The target is a formylmethanofuran dehydrogenase subunit E domain-containing protein from Desulfuromonadales.

Target sequence: MAANAFYRMVNRQHMTTPAPDIFARIYARHGHRCTMSTLGGRIGLAVLRLRRAEWEDVRGCYLTRTCAVDGIVEVTGLSEDDGRLQVIPEGRHLLRLEHAAGRLEIELAPTALELAGNYRRLGYQLEAGWDDLDFAERERREGLREEALDALLVKLWEMGDDELLLIREENHG

Starting minibinder sequence: MKEIKILSISVQSPEGKDPILIDGDIRYLTTYDGKQTIYHTIRNLYLYDKKTKKLTLLRERYDEEIIN

Folding the sequences together gives this model.
């Protein structure tokens, strides 16, 4: 059996939807597609939409260490390397930005966390009895996981900010 | 402070024929400031061609889970 024919037999159900350019860049930085880097991208895009020209010396912190950090960095240009972004592990999926005129806070809404959680629970189900599974069954389950991830990412690219994010602005007066 | 702990690394060749399928599985933890622990899974499938000595990535999978 030719290698390509065998490969197609093993992976025939693996189909991914091309990501919009910004998310494709996030996945290239991150090294793979994932739920949290996608949500980090949505947080970053909201920052860009709300950012004003008079914001100077913007500094931020993200309150949990997840793949969302790569999404935030890629979209906003804030980085840990230059000190403009800190990750402070307080267990909150929240970006807090400080600037001379005030503060912007963007937190993942319960709906976003529920969607990520449902995908993670599917992962647990697919891992059941993993050590006893043969190669064909493991690959079938990987296909199911990939299909679920693709459908979820499409949804996360397209949902509105008001569904995914809780946004609060405070001005210093 | 970031700490990394490798839990397991396994590599299997389920078919053992030429060309060779290689199924890699890596599980590891990262812990940040002793407060947040993340469980990572990487499970990639490769095709190894013994004649050309080339390794081609066929399927890529990464997941993470906050386990605190």
């Amino acid at each position: 059996m030719a290698a390509n024919a065998f490969y197609r037999m093993v992976n025939r159900q693996h189909m991914t939807t091309p990501a919009p350019d910004i998310f494709a860049r996030i996945y290239a930085r991150h090294g793979h597609r994932c739920t949290m880097s996608t949500l980090g991208g949505r947080i970053g895009l909201a920052v860009l939409r709300l950012r004003r020209a008079e914001w100077e010396d913007v500094r931020g912190c993200y309150l949990t260490r997840t793949c969302a950090v790569d999404g935030i960095v890629e979209v906003t240009g804030l980085s840990e390397d230059d000190g403009r972004l800190q990750v402070i592990p307080e267990g909150r999926h929240l970006l807090r930005l400080e600037h001379a005129a005030g503060r912007l806070e963007i937190e993942l809404a319960p709906t976003a966390l529920e969607l990520a959680g449902n995908y993670r629970r599917l992962g647990y189900q697919l891992e059941a009895g993993w050590d006893d599974l043969d190669f064909a069954e493991r690959e079938r389950r990987e296909g199911l996981r990939e299909e679920a991830l693709d459908a979820l990412l499409v949804k996360l690219w397209e949902m509105g900010d008001d569904e995914l994010l809780l946004i609060r602005e405070e001005n210093h007066g | 402070m970031k700490e990394i702990k490798i839990l397991s690394i396994s590599v299997q060749s389920p078919e053992g024929k030429d060309p060779i399928l290689i199924d890699g599985d890596i599980r590891y933890l990262t812990t940040y400031d002793g407060k947040q622990t993340i469980y990572h899974t990487i499970r990639n499938l490769y095709l190894y061609d013994k004649k050309t000595k080339k390794l081609t990535l066929l399927r890529e999978r990464y997941d993470e889970e906050i386990i605190n």

All structures and outcomes here are computed rather than measured, so real binding may differ.

Round 1. What's your call on changing the binder's Q to D at position 12 and E to V at position 64: keep, cut, or indifferent?

Result: Cut; predicted binding worsens sharply. In the starting design, binder Q12 grazes target R138, while binder E64 rests against target C67 and hydrogen-bonds to its backbone. Valine's side chain cannot make that bond, but the variant has no reliable placement on the target, and either replacement could be responsible.

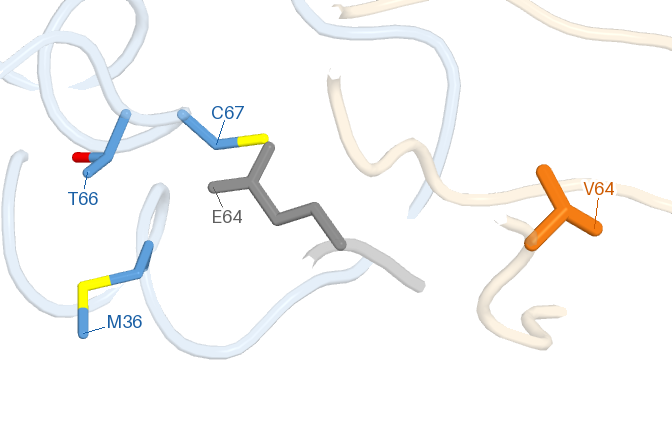
E to V at position 64, overlaid on the earlier pose, with the old side chain gray, the new one orange and target M36, T66 and C67 blue. Each close-up shows one of several predicted models, with close polar atoms joined by dashes; the text goes by what most predictions agree on, which may be fewer bonds.

Round 2. Suppose someone swaps D to E at position 23 and E to L at position 60. Would that be an upgrade?

Result: No, a large predicted downgrade. Binder D23 sits near the like-charged target E139, and binder E60 only brushes target G31, H32 and E146. Glutamate keeps the negative charge at position 23, but with the variant's position uncertain, the contacts do not explain the drop.

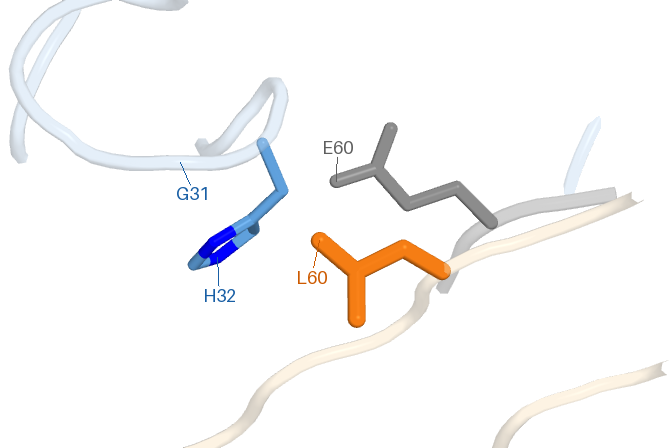
E to L at position 60, beside target G31 and H32.

Round 3. Could you help me understand how Y to F at position 39 affects recognition of the target?

Result: Predicted recognition suffers badly. Binder Y39, on the third strand, has no consistent target contact, and phenylalanine removes only its hydroxyl. Even so, the variant cannot be placed with confidence, for reasons the contacts leave unclear.

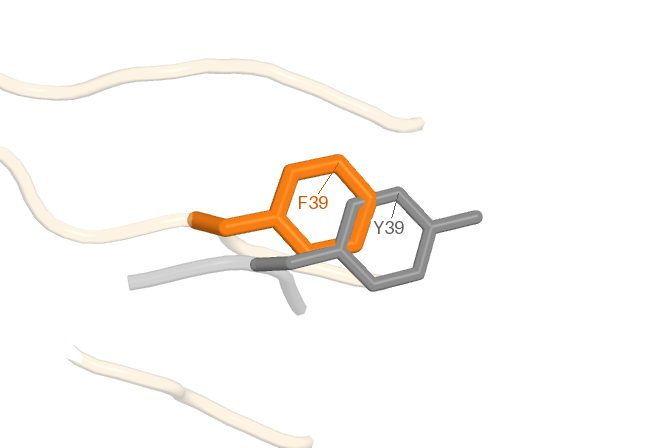
Y to F at position 39, with no target residue close enough to draw.

Round 4. Does pairing Y to W at position 32 with R to W at position 61 help or hurt?

Result: It hurts predicted binding greatly. Binder Y32 leans on target R65, and binder R61 forms salt bridges with target E127 and E142, though it also lies near target R145. No dependable pose emerges for the variant. Added bulk and the loss of a positive charge are both plausible causes.

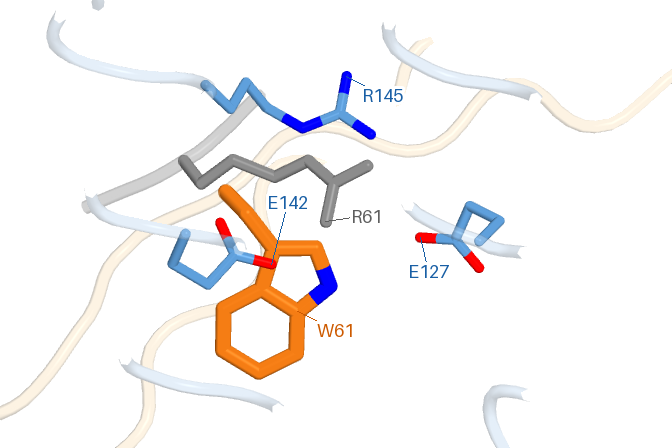
R to W at position 61, overlaid on the earlier pose near target E127, E142 and R145.

Round 5. Give me a call on Y to D at position 32 with R to L at position 59: keep, cut, or indifferent?

Result: Cut; modelled binding is far worse. The binder gives up the ring that lies against target R65, along with the arginine that pairs with target E139 and touches E142. Either loss could matter, and the new complex is too uncertain to show what the replacements do instead.

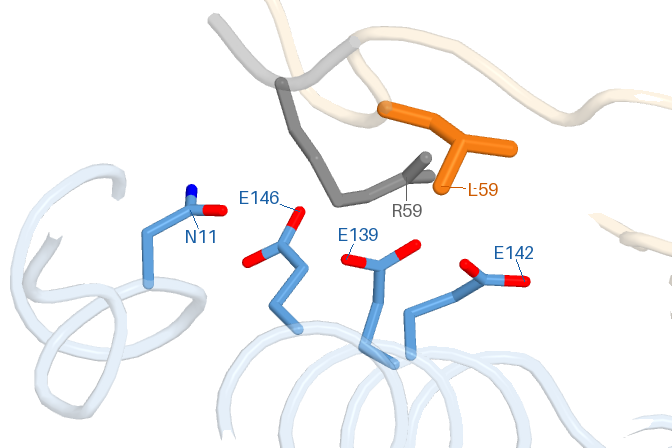
R to L at position 59, overlaid on the earlier pose near target E139, E142 and E146.

Round 6. Suppose we try Q to T at position 36 and R to Y at position 43. Is that an upgrade?

Result: No, a steep computed downgrade. Binder Q36 hydrogen-bonds to target T64 and the backbone of R65, while binder R43 lies against target W130 and forms salt bridges with E139 and E142. The variant finds no clear docking position, perhaps because threonine has less reach or because tyrosine lacks the charge.

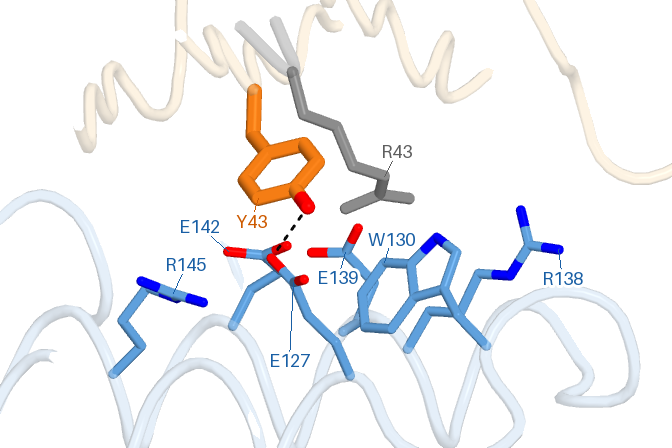
R to Y at position 43, among target W130, R138, E139 and E142.

Round 7. What happens to recognition with D to N at position 25 and Q to W at position 36?

Result: Recognition is predicted to suffer severely. Binder D25 only skims target W130, whereas binder Q36 has its hydrogen bonds and a contact with target P89. A bulky tryptophan may fit those target loops poorly, though there is no trustworthy pose to check, and the asparagine may contribute.

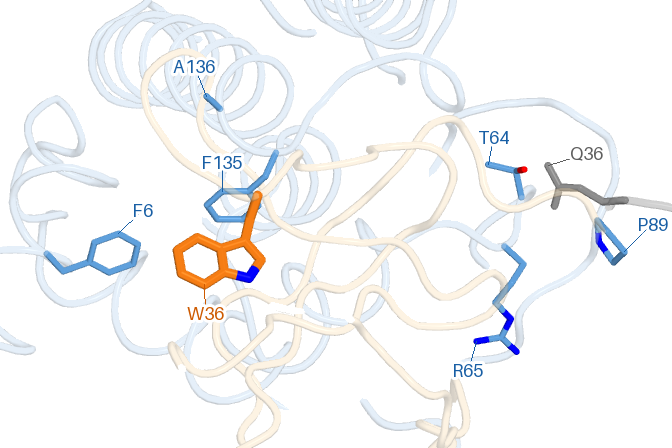
Q to W at position 36, overlaid on the earlier pose near target T64, R65 and P89.

Round 8. Does E to N at position 64 help or hurt?

Result: It hurts predicted binding. Binder E64 reaches the backbone of target C67. Asparagine can also hydrogen-bond, but it is shorter and neutral, and the variant's placement is unresolved. Being polar is apparently not enough here.

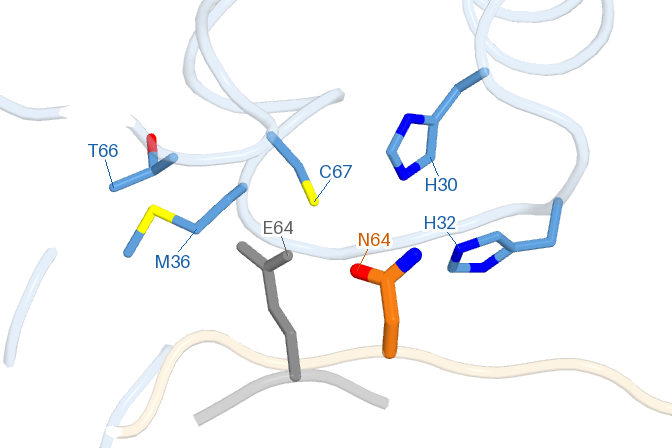
E to N at position 64, near target H32, T66 and C67.

Round 9. Keep, cut, or indifferent: R to K at position 43 together with R to K at position 59?

Result: Cut; expected binding falls a long way. These binder arginines engage the acidic patch at target E139 and E142. Lysine preserves their charge, yet no convincing complex forms. This suggests that at least one site benefits from arginine's longer reach or its flat, hydrogen-bonding tip.

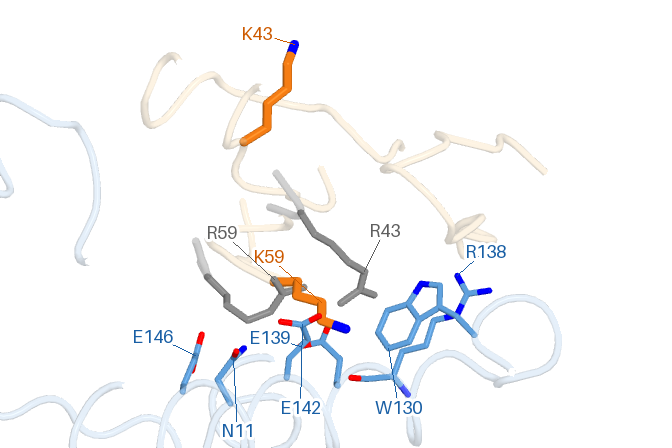
R to K at positions 43 and 59, overlaid on the earlier pose near target W130, E139 and E142.

Round 10. Would swapping D to S at position 23 and D to S at position 25 be an upgrade?

Result: Yes, a predicted upgrade. Where binder D23 sits near the like charge of target E139, S23 touches target F135 and hydrogen-bonds to R138 through both backbone and side chain. Binder S25 turns a glancing contact with target W130 into a hydrogen bond.

Nearby, binder S10 gains hydrogen bonds to target D131 and R138, while binder R43 leaves target R138 and binder I38 leaves target R65. Small, neutral hydroxyl groups seem to let the second strand settle against the target, though neither serine can take the credit alone. Both enter the working design, the base for any further replacement.

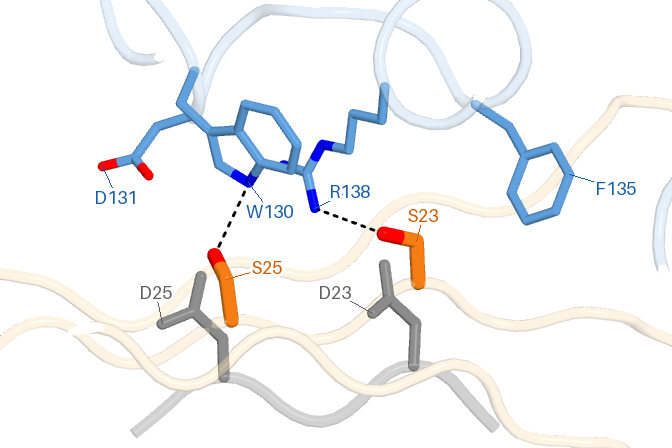
D to S at positions 23 and 25, beside target W130, D131, F135 and R138.

Round 11. I wonder about P to I at position 14 with E to F at position 15: how does recognition respond?

Result: Modelled recognition suffers heavily. Both lie in a binder loop, where P14 touches target F135 and E15 now has no regular partner. The variant cannot be positioned reliably, so the cause is unclear, but this more hydrophobic loop does not pay off.

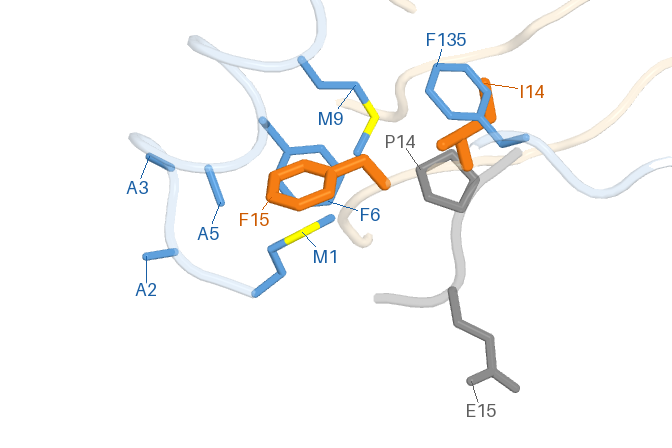
P to I at position 14 and E to F at position 15, overlaid on the earlier pose near target A3, F6 and F135.

Round 12. In the current working design, does Y to F at position 39 help or hurt?

Result: It hurts computed binding. Neither ring holds a steady contact with the target, and a new contact between binder P19 and target A3 does not rescue the variant. As in round 3, the hydroxyl is favored without the contacts showing why.

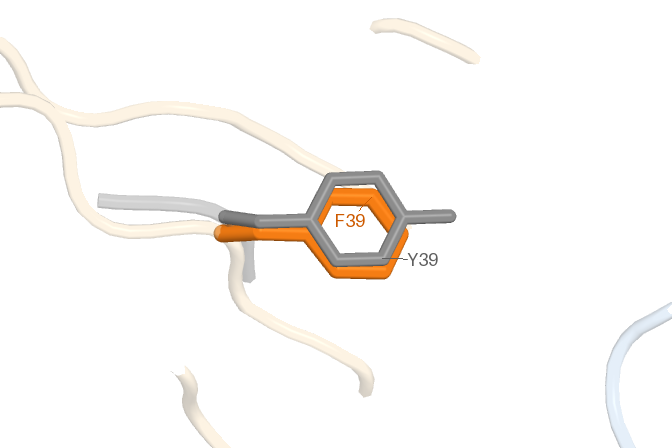
Y to F at position 39, with no target residue near enough to appear.

Round 13. What's your call on P to N at position 14 and E to F at position 65: keep, cut, or indifferent?

Result: Keep; predicted binding improves. Binder N14 retains proline's contact with target F135. On the fourth strand, binder E65 touches only target R120, whereas F65 nestles against Y119, R120 and Y124, a tyrosine-rich helical surface that plausibly suits an aromatic ring.

Binder Y39 also now meets target Y124 and E127, hydrogen-bonding to the latter. The two replacements are not tested separately, and both join the working design.

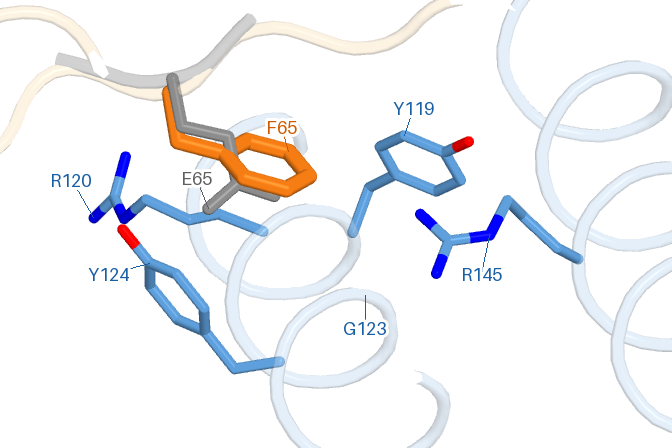
E to F at position 65, near target Y119, R120 and Y124.

Round 14. Suppose someone changes R to D at position 43. Would that be an upgrade?

Result: No, a predicted downgrade. Binder R43 now forms salt bridges with target E127 and E142, despite lying near target R145. Aspartate pairs with that arginine and hydrogen-bonds to target W130, but it gives up the original bridges and puts a negative charge beside E142. Binder T41 also loses its hydrogen bond to target E127. On balance, this mixed-charge patch seems to prefer arginine.

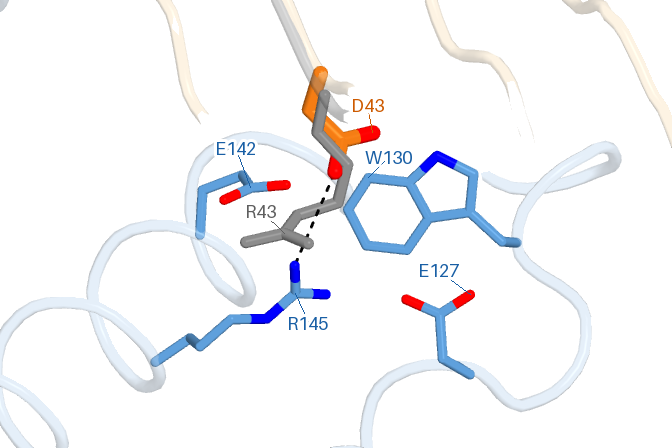
R to D at position 43, among target E127, W130, E142 and R145.

Round 15. Can you help me see what Q to E at position 12 and E to L at position 64 do to recognition?

Result: Predicted recognition suffers greatly. Binder E12 still lies against target R138, but gains no salt bridge. Binder L64 still touches target C67, but without the backbone hydrogen bond. Elsewhere, binder S25 loses its bond to target W130, and binder Y39 its packing against target E127. Lost polar contacts may explain the decline, though the blame cannot be divided.

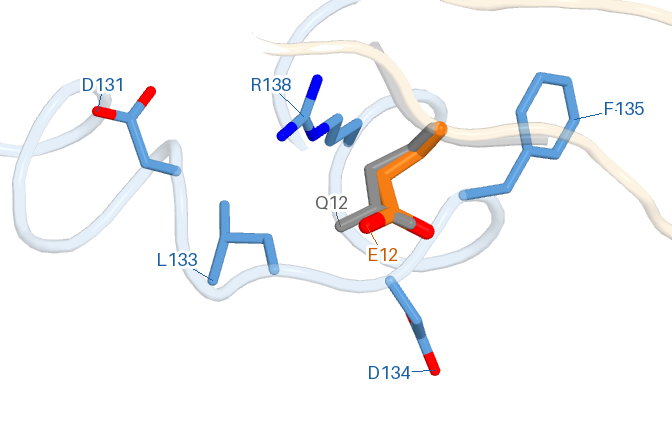
Q to E at position 12, near target D131, D134 and R138.

Round 16. Does S to D at position 23 with F to I at position 65 help or hurt?

Result: It hurts modelled binding. Binder D23 trades serine's hydrogen bonds with target R138 for a salt bridge, but brings negative charge back near target E139. Binder I65 keeps target R120 and Y124 while losing Y119, and binder E64 loses its bond to target C67. Repulsion, reduced packing or both may outweigh the new bridge.

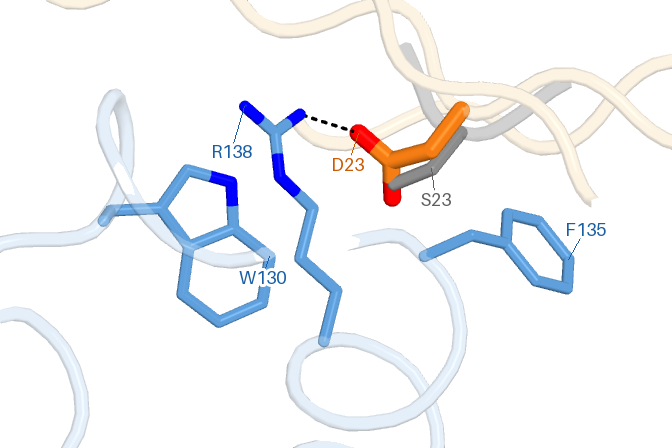
S to D at position 23, beside target W130, F135 and R138.

Round 17. Give me a call on L to V at position 21 and I to K at position 22: keep, cut, or indifferent?

Result: Cut; predicted binding is much worse. Binder L21 rests on target F135, which binder I22 only grazes. Valine may be too short, or lysine may unsettle the strand, but the variant's pose is too doubtful to tell.

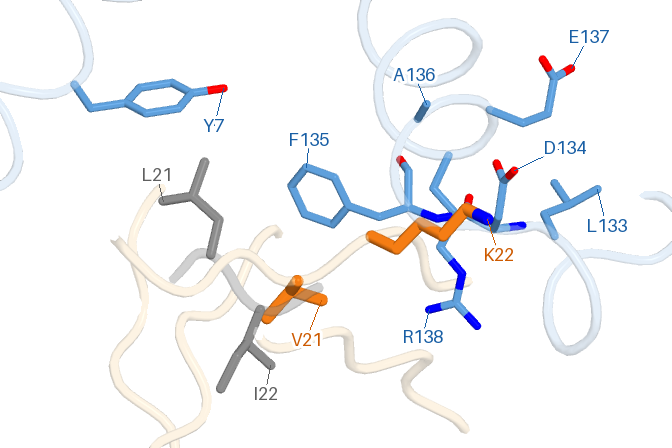
L to V at position 21 and I to K at position 22, overlaid on the earlier pose near target Y7, F135 and R138.

Round 18. Suppose we swap Y to K at position 62. Is that an upgrade?

Result: Yes, an upgrade in predicted binding. Binder K62 keeps tyrosine's contact with target H32 and adds a hydrogen bond to it through its own backbone. Binder E64 switches its hydrogen bond from target C67 to H32, and binder Q12 gains one to the backbone of target D131, while binder R27 lets go of target E127 and W130. Lysine forms no salt bridge, so the benefit may come from how the strand sits. It joins the working design.

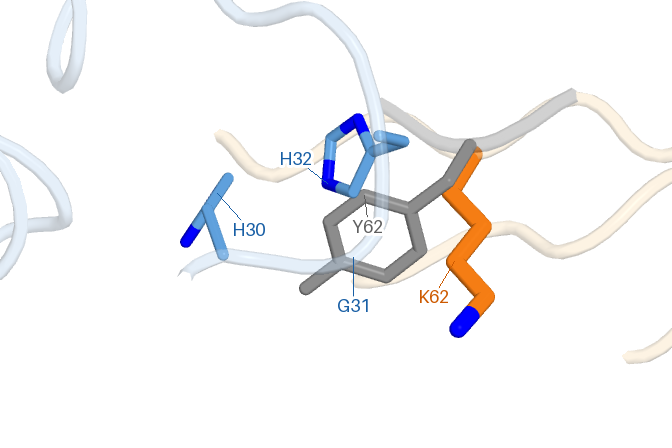
Y to K at position 62, beside target H30, G31 and H32.

That makes the best design overall, combining P to N at position 14, D to S at positions 23 and 25, Y to K at position 62 and E to F at position 65. It is predicted to bind far better than the start, with a confidently modelled interface.

Final sequence: MKEIKILSISVQSNEGKDPILISGSIRYLTTYDGKQTIYHTIRNLYLYDKKTKKLTLLRERKDEFIIN

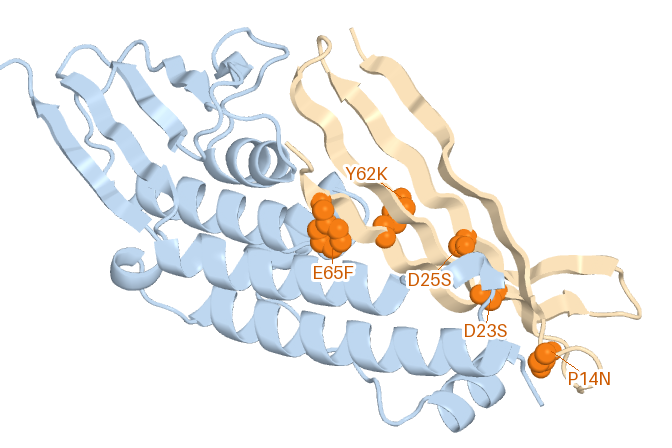
The whole final complex, with the target pale blue, the binder pale orange and the side chains that differ from the start as orange spheres.

So what does this target want? Along its acidic stretch of E127, E139, E142 and E146, the predictions favor arginines at binder positions 43, 59 and 61. Every variant that removes one fares worse, even with lysine in its place, although only position 43 is tested alone. Near target W130, D131 and R138, they favor small, neutral hydrogen-bonding residues, with serines preferred to aspartates at binder positions 23 and 25.

For packing, the favored design sets binder L21 and N14 against target F135, and the aromatic binder F65 against target Y119, R120 and Y124. It meets the target's loops with binder Y32 and Q36 at target R65, and binder K62 and E64 at target H32. It also keeps the hydroxyl of binder Y39.

The predictions argue against acidic residues at binder positions 23 and 43, even when they gain a salt bridge, and against trading binder E64 for asparagine or a hydrophobic residue. Variants with tryptophan at binder positions 32, 36 or 61 also fare poorly. Most of these preferences come from paired replacements, so the firmest are those tested singly: binder Y39, R43, K62 and E64.